Student: The target is protein ORF5 from Chlamydia phage 1: MHMFYYSIYDRKARSYGDLISFPSGEKEAAIRWFRDVVMDSDSKNILHRYPEDFDFCYIGYFDKDKGRFYPVDAGIVTIINAGEFFLDSEYRQEEV

The starting design is an 82-residue minibinder: RMFRIYYGGRVYTIDLDEENGIYSLSEAFEDDPENADTATFSTFEELLQYGKDLVEEAEAANNRFRAKIYSIILNLLLKLAQ

In silico complex, binder last:
Amino acid sequence: MHMFYYSIYDRKARSYGDLISFPSGEKEAAIRWFRDVVMDSDSKNILHRYPEDFDFCYIGYFDKDKGRFYPVDAGIVTIINAGEFFLDSEYRQEEV
Amino acid sequence: RMFRIYYGGRVYTIDLDEENGIYSLSEAFEDDPENADTATFSTFEELLQYGKDLVEEAEAANNRFRAKIYSIILNLLLKLAQ
Repeated sequence: MHMFYYSIYDRKARSYGDLISFPSGEKEAAIRWFRDVVMDSDSKNILHRYPEDFDFCYIGYFDKDKGRFYPVDAGIVTIINAGEFFLDSEYRQEEV
Repeated sequence: RMFRIYYGGRVYTIDLDEENGIYSLSEAFEDDPENADTATFSTFEELLQYGKDLVEEAEAANNRFRAKIYSIILNLLLKLAQ
């Protein structure tokens, strides 16, 4: 049985946040969770206010049967930048 | 003349006050419009160059969100230069 670990990389701070775990290897579930967190329009939500600064990354998995953590062989994998969720936004323009 | 562009929960305001020689671009969140970041210039050409610089900087940083909105702004400024 495996646990799959992700982290949010802050490009300005140049640091990874706390590990975020999922019991499923399906990255779509993790991406959906990330989208929901980013798209929360609370004024204190820095992921919503500065989405371009944050990358959602896959770190590796933990094998519960062996008690071993397996990082990604090629290193940490960037899944998506939070700014991507805003690219399909419609824009509007007006002259005042 | 004043223009507003709404994108990504943000409002961008372009103010072309030829009478007073004030040309500006500001950015604010739609839910917090009083906390705007404003760049102000004394000529239209300086504002236009600022728009070009914003696009170039965003592209160099691979910042797709910023590159898109700054390109929309630059396209407006280029139309106004005609």

How does it sit on the target?

Tutor: Its first strand pairs with the target's C-terminal strand, binder M2, R4 and Y6 making backbone hydrogen bonds to target V96, E94 and R92. Its second helix meets target E52, E84, F86, L87, Y91 and Q93, while binder R10 and F29 reach target R49. All structures and binding effects here are computed estimates that experiments would have to confirm.

Student: The first mutant swaps I to D at position 5 and F to E at position 29. Those binder strand residues rest against target Q93 and R49, respectively. Is the effect enhancing, neutral or detrimental?

Tutor: Neutral, as predicted, so the start remains the running best. Binder D5 hydrogen-bonds to target Y91 and Q93, and E29 to target H48. New polar contacts may offset the lost hydrophobic ones.

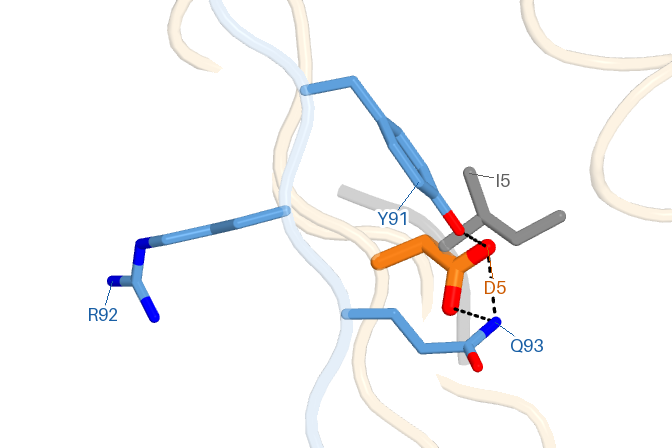
I to D at position 5 near target Y91, R92 and Q93, with the old side chain gray, the new one orange and target residues blue. Dashes in these pictures mark polar contacts in a single prediction; the discussion ignores those that don't recur across predictions.

Student: Take R to D at position 10 and I to Y at position 72. R10, in the second strand, bonds to target R49's backbone, and helical I72 touches target Y91. Good idea or bad idea for binding?

Tutor: Bad idea; predicted binding drops. The binder cannot be placed reliably, so contacts offer no explanation. Charge reversal near the acidic target E52 or crowding by tyrosine could be responsible.

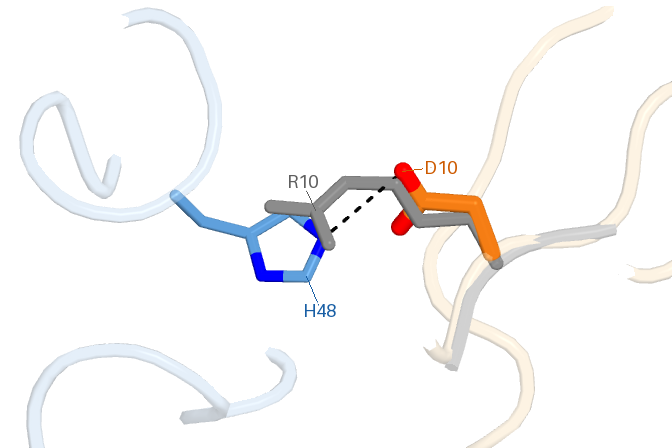
R to D at position 10 with target H48, the old binder overlaid on the new pose.

Student: Now R to L at position 4, N to K at position 63 and R to L at position 64. R4 contacts target E94 and V96, loop residue N63 touches target E52, and helical R64 touches target L87 and salt-bridges E84. Does this mutant lose affinity?

Tutor: No, predicted affinity is preserved, but the swaps aren't kept. Binder L4 retains the strand pairing, and K63 still touches target E52. Salt bridges to target E84 and E52 vanish, perhaps balanced by new bonds from the binder's backbone to E52.

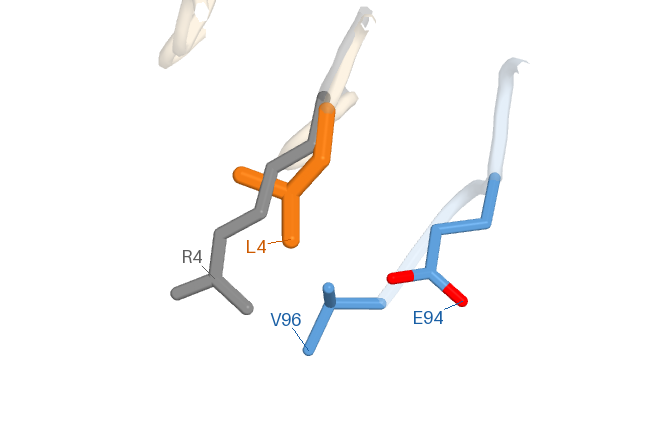
R to L at position 4, with target E94 and V96.

Student: Consider Y to F at position 7 and T to S at position 43. Y7, in the first strand, lies against target S89 and Y91 and bonds to F86's backbone; loop residue T43 has no lasting contact. Does this bind more tightly than the running best?

Tutor: Yes, slightly more tightly in the prediction, and both swaps carry forward. Binder F7 keeps only target Y91, while binder F65 gains target P51. The hydroxyl seems dispensable, though neither swap is tested alone.

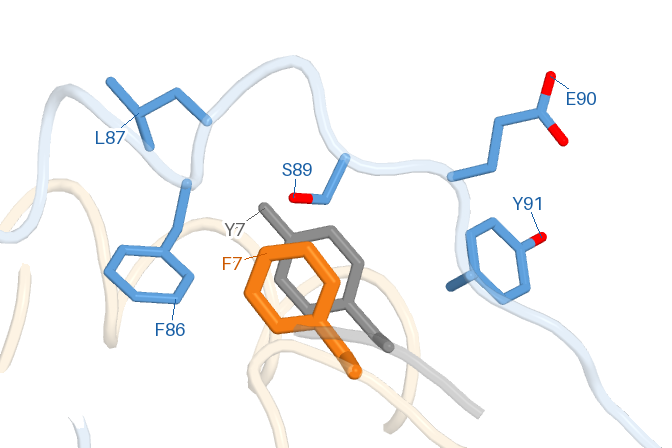
Y to F at position 7, with target F86, S89 and Y91.

Student: Next come M to P at position 2 and R to W at position 10. M2 pairs with target V96; R10 holds target R49's backbone and now salt-bridges E52. Is binding up, down or flat?

Tutor: Far down, by prediction, with no dependable bound arrangement. Proline lacks the backbone NH used in strand pairing, and tryptophan removes a positive charge, so either could hurt.

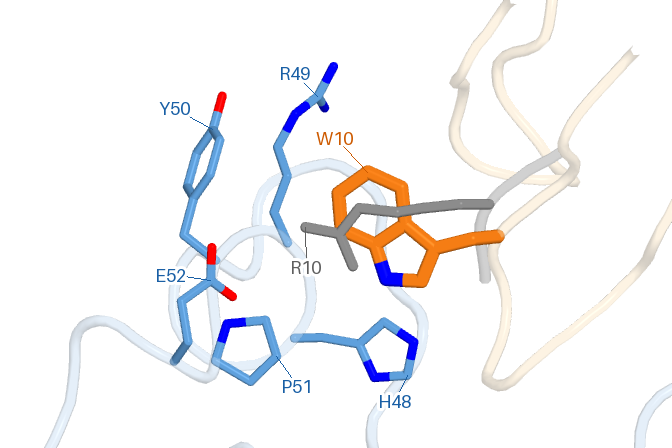
R to W at position 10, with target H48 through E52.

Student: How would you classify I to L at position 5 with F to Y at position 29? I5 touches target Q93, and F29 lies against target R49 and Y50.

Tutor: Computed as neutral, so neither stays. Binder L5 adds target Y91 and Y29 bonds to target D53, but binder R10 loses its bond to target R49. The gains and losses may cancel.

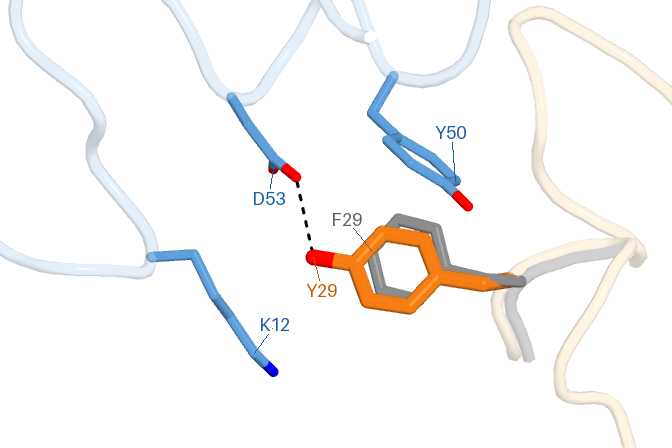
F to Y at position 29 with target K12, Y50 and D53, the old binder overlaid on the new pose.

Student: What about R to N at position 4, F to L at position 29 and R to V at position 66? R4 meets target E94 and V96, F29 target R49 and Y50, and helical R66 salt-bridges target E52. Good idea or bad?

Tutor: Mildly bad; expected binding drops slightly. Strand pairing survives, but N4 loses target V96, L29 loses target R49, and V66 touches target E52 without a salt bridge. These small losses probably add up.

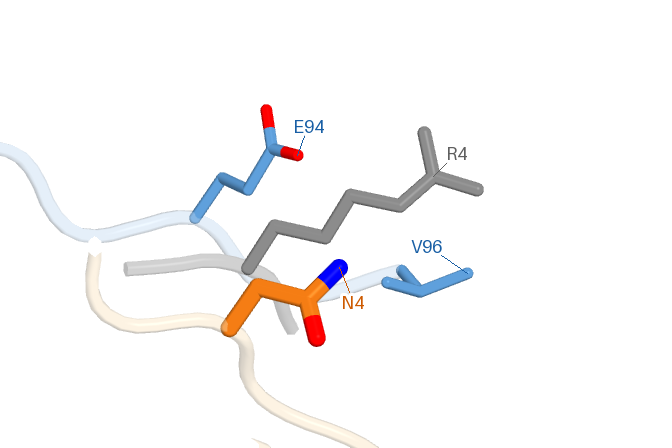
R to N at position 4, with target E94 and V96.

Student: Try R to M at position 10 and F to Y at position 65. R10 engages target R49 and E52, and helical F65 nestles among target P51, E52, G83 and F86. Is affinity lost?

Tutor: Yes, predicted affinity is lost, and the binder's placement is uncertain. Methionine cannot replace arginine's polar bonds, a plausible cause, although this pair alone cannot clear the tyrosine.

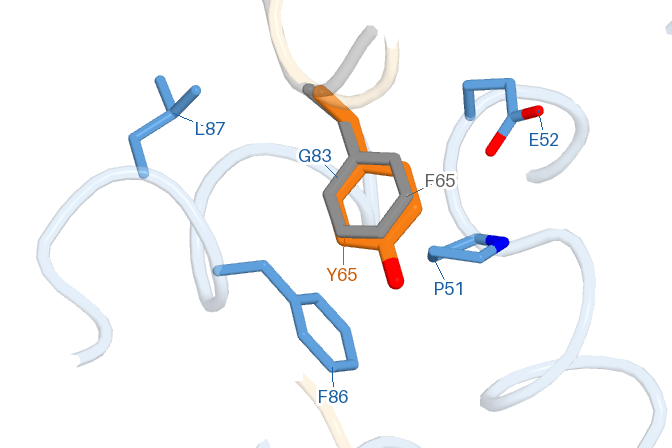
F to Y at position 65, with target P51, E52, G83 and F86.

Student: Here are R to H at position 1, F to M at position 7 and N to R at position 63. R1 salt-bridges target E95, F7 touches target Y91, and N63 target E52. Is binding tighter than the running best's?

Tutor: Yes, it is modelled as tighter, and all three carry forward. Binder H1 lies against and hydrogen-bonds to target E95, M7 touches target S89 and Y91, and R63 salt-bridges target D53, despite the positive K12 nearby. The binder's backbone also gains bonds to target E52. Any of these could contribute.

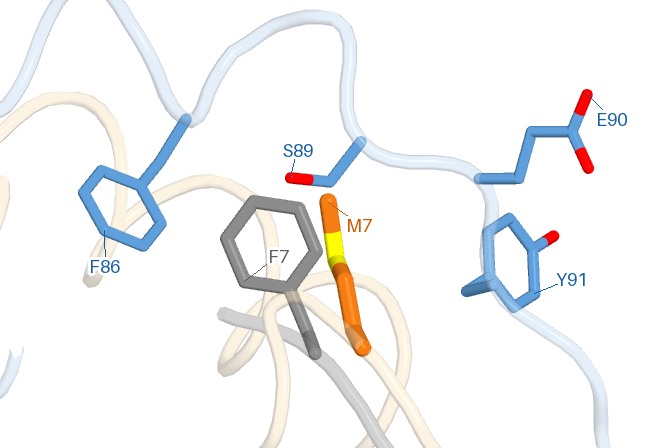
F to M at position 7, with target F86, S89 and Y91.

Student: Now F to N at position 3 and K to Y at position 68. F3, in the first strand, leans on target E95, and helical K68 bonds to target L87's backbone. Up, down or flat?

Tutor: Sharply down in the prediction. Binder N3 bonds to target Q93 instead, and Y68 touches target L87 without the hydrogen bond. Losing the aromatic cover on the strand, the lysine's bond, or both may explain it.

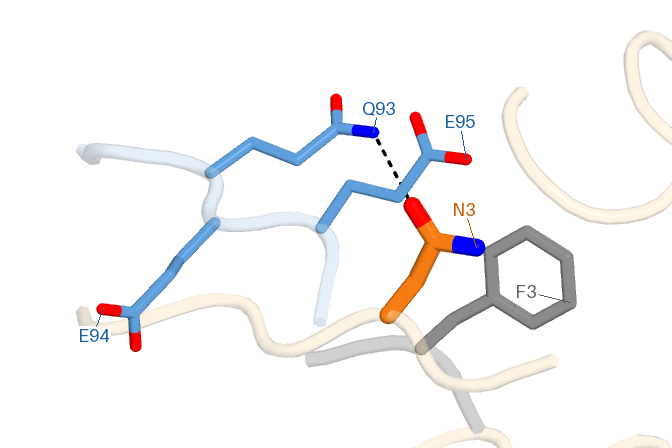
F to N at position 3, with target Q93, E94 and E95.

Student: Classify H to Y at position 1, M to N at position 7 and R to G at position 10. H1 contacts target E95, M7 target S89 and Y91, and R10 the backbone of target H48 and R49.

Tutor: Strongly detrimental, as computed, with no trustworthy pose to inspect. Asparagine offers less nonpolar surface, and glycine removes arginine's bonds and may loosen the strand, but the three effects can't be separated.

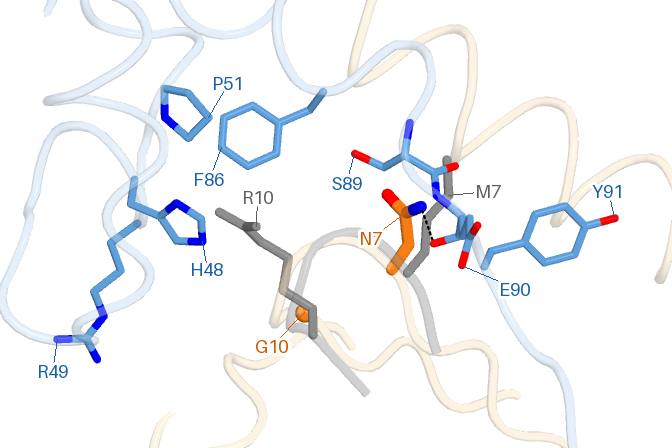
M to N at position 7 and R to G at position 10, with target H48, R49, S89 and Y91.

Student: Take M to Y at position 7 and R to N at position 63. M7 rests on target S89 and Y91; R63 touches target E52 and salt-bridges D53. Good idea or bad?

Tutor: Bad idea; predicted binding drops steeply. Both residues regain their starting contacts, while the salt bridge to target D53 and the backbone bonds to target E52 disappear. Those losses may matter, but hardly explain so large a fall.

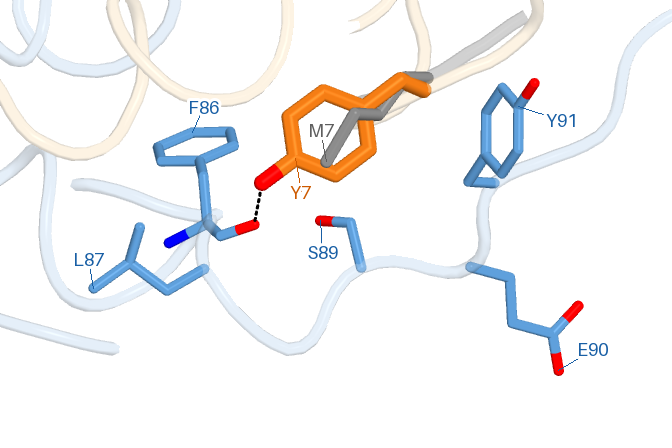
M to Y at position 7, with target F86, S89 and Y91.

Student: From the same residues and contacts, swap M to W at position 7 and R to N at position 63. Does this mutant lose affinity?

Tutor: No, it gains a great deal of predicted affinity and becomes the running best. Binder W7 spreads across target F86, S89 and Y91 and hydrogen-bonds to S89's backbone, while N63 bonds to target E52. Only position 7 differs from the previous mutant, so tryptophan accounts for the advantage over it. Its broad ring probably fills this site better while supplying a well-placed NH.

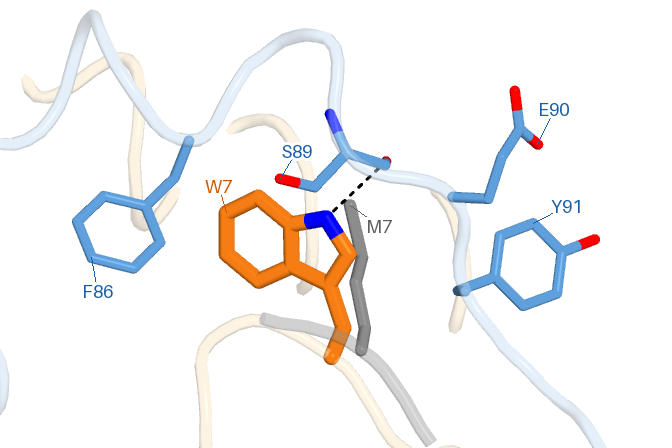
M to W at position 7, with target F86, S89 and Y91.

Student: Next are H to R at position 1, Y to H at position 50 and F to Y at position 65. H1 bonds to target E95, the binder's Y50 in its first helix has no stable contact, and F65 touches target P51, E52, G83 and F86. Does this bind more tightly?

Tutor: No, about as tightly by prediction, so the running best stands. Binder R1 salt-bridges target E95, H50 still has no stable contact, and Y65 keeps the same neighbours. Tyrosine seems tolerated there, which points to losing R10 as the problem in the earlier Y65 mutant.

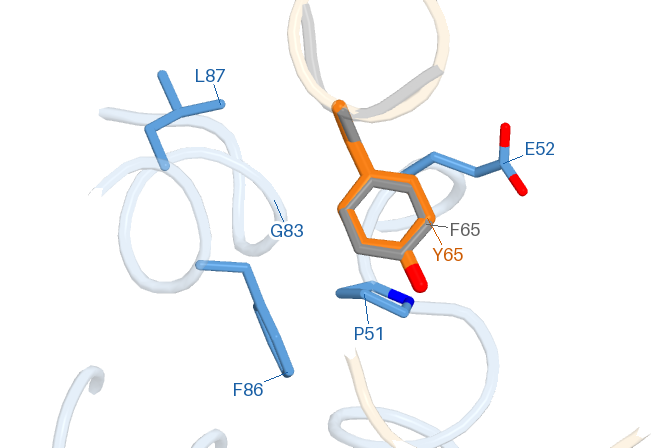
F to Y at position 65, with target P51, E52, G83 and F86.

Student: Consider F to E at position 29 and I to F at position 72. F29 covers target R49 and Y50, and I72 meets target Y91. Up, down or flat?

Tutor: Far down, as modelled, and no convincing complex emerges. E29 is tolerated in the first mutant, whereas both mutants with a ring at position 72 suffer. That suggests crowding near target Y91, though their other residues differ.

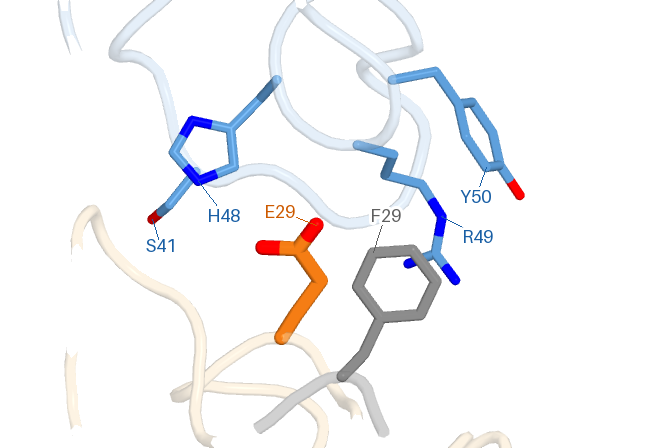
F to E at position 29, with target S41, H48, R49 and Y50.

Student: Classify R to H at position 4, F to D at position 29 and F to S at position 65. R4 pairs with target E94, F29 touches target R49 and Y50, and F65 the patch around target P51 and F86.

Tutor: Strongly detrimental in the prediction, leaving no reliable contacts to read. Replacing two rings with small polar groups probably removes too much packing, though histidine could contribute.

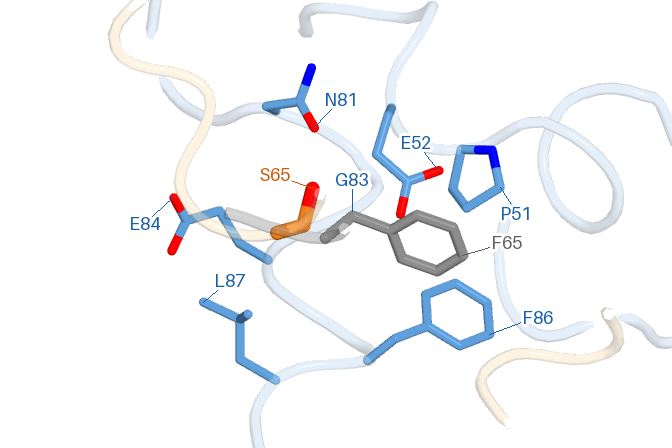
F to S at position 65, with target P51, E52, G83 and F86.

Student: Which design is best overall?

Tutor: The one carrying R to H at position 1, Y to W at position 7 and T to S at position 43. Its interface is confidently modelled, and it is predicted to bind far better than the start: HMFRIYWGGRVYTIDLDEENGIYSLSEAFEDDPENADTATFSSFEELLQYGKDLVEEAEAANNRFRAKIYSIILNLLLKLAQ

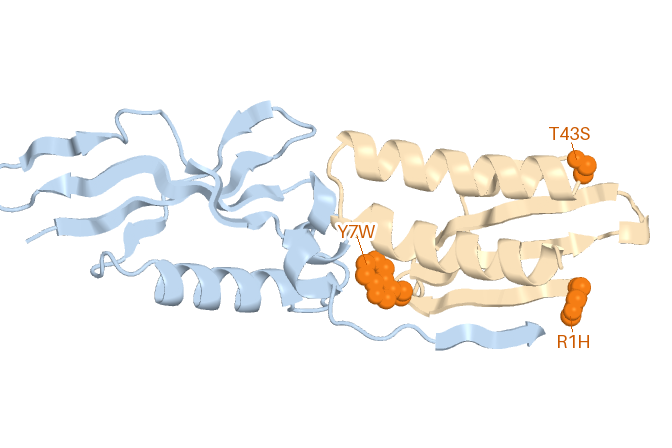
The final complex, with the target pale blue, the binder pale orange and side chains that differ from the start as orange spheres.

Student: So what does this target want from a binder?

Tutor: The predictions favor a strand pairing with target R92, E94 and V96 and, most clearly, tryptophan at binder position 7 against target F86, S89 and Y91. Less directly, since swaps come in groups, they favor arginine at 10 for target R49's backbone, an aromatic ring at 65 for the patch around target P51, and compact isoleucine at 72 beside target Y91. Binder positions 1, 4, 5, 29 and 63 accept some variety. The predictions argue against replacing R10, putting a ring at 72 or proline in the pairing strand, using small polar residues at 7 or 65, and giving up F3 and K68 together.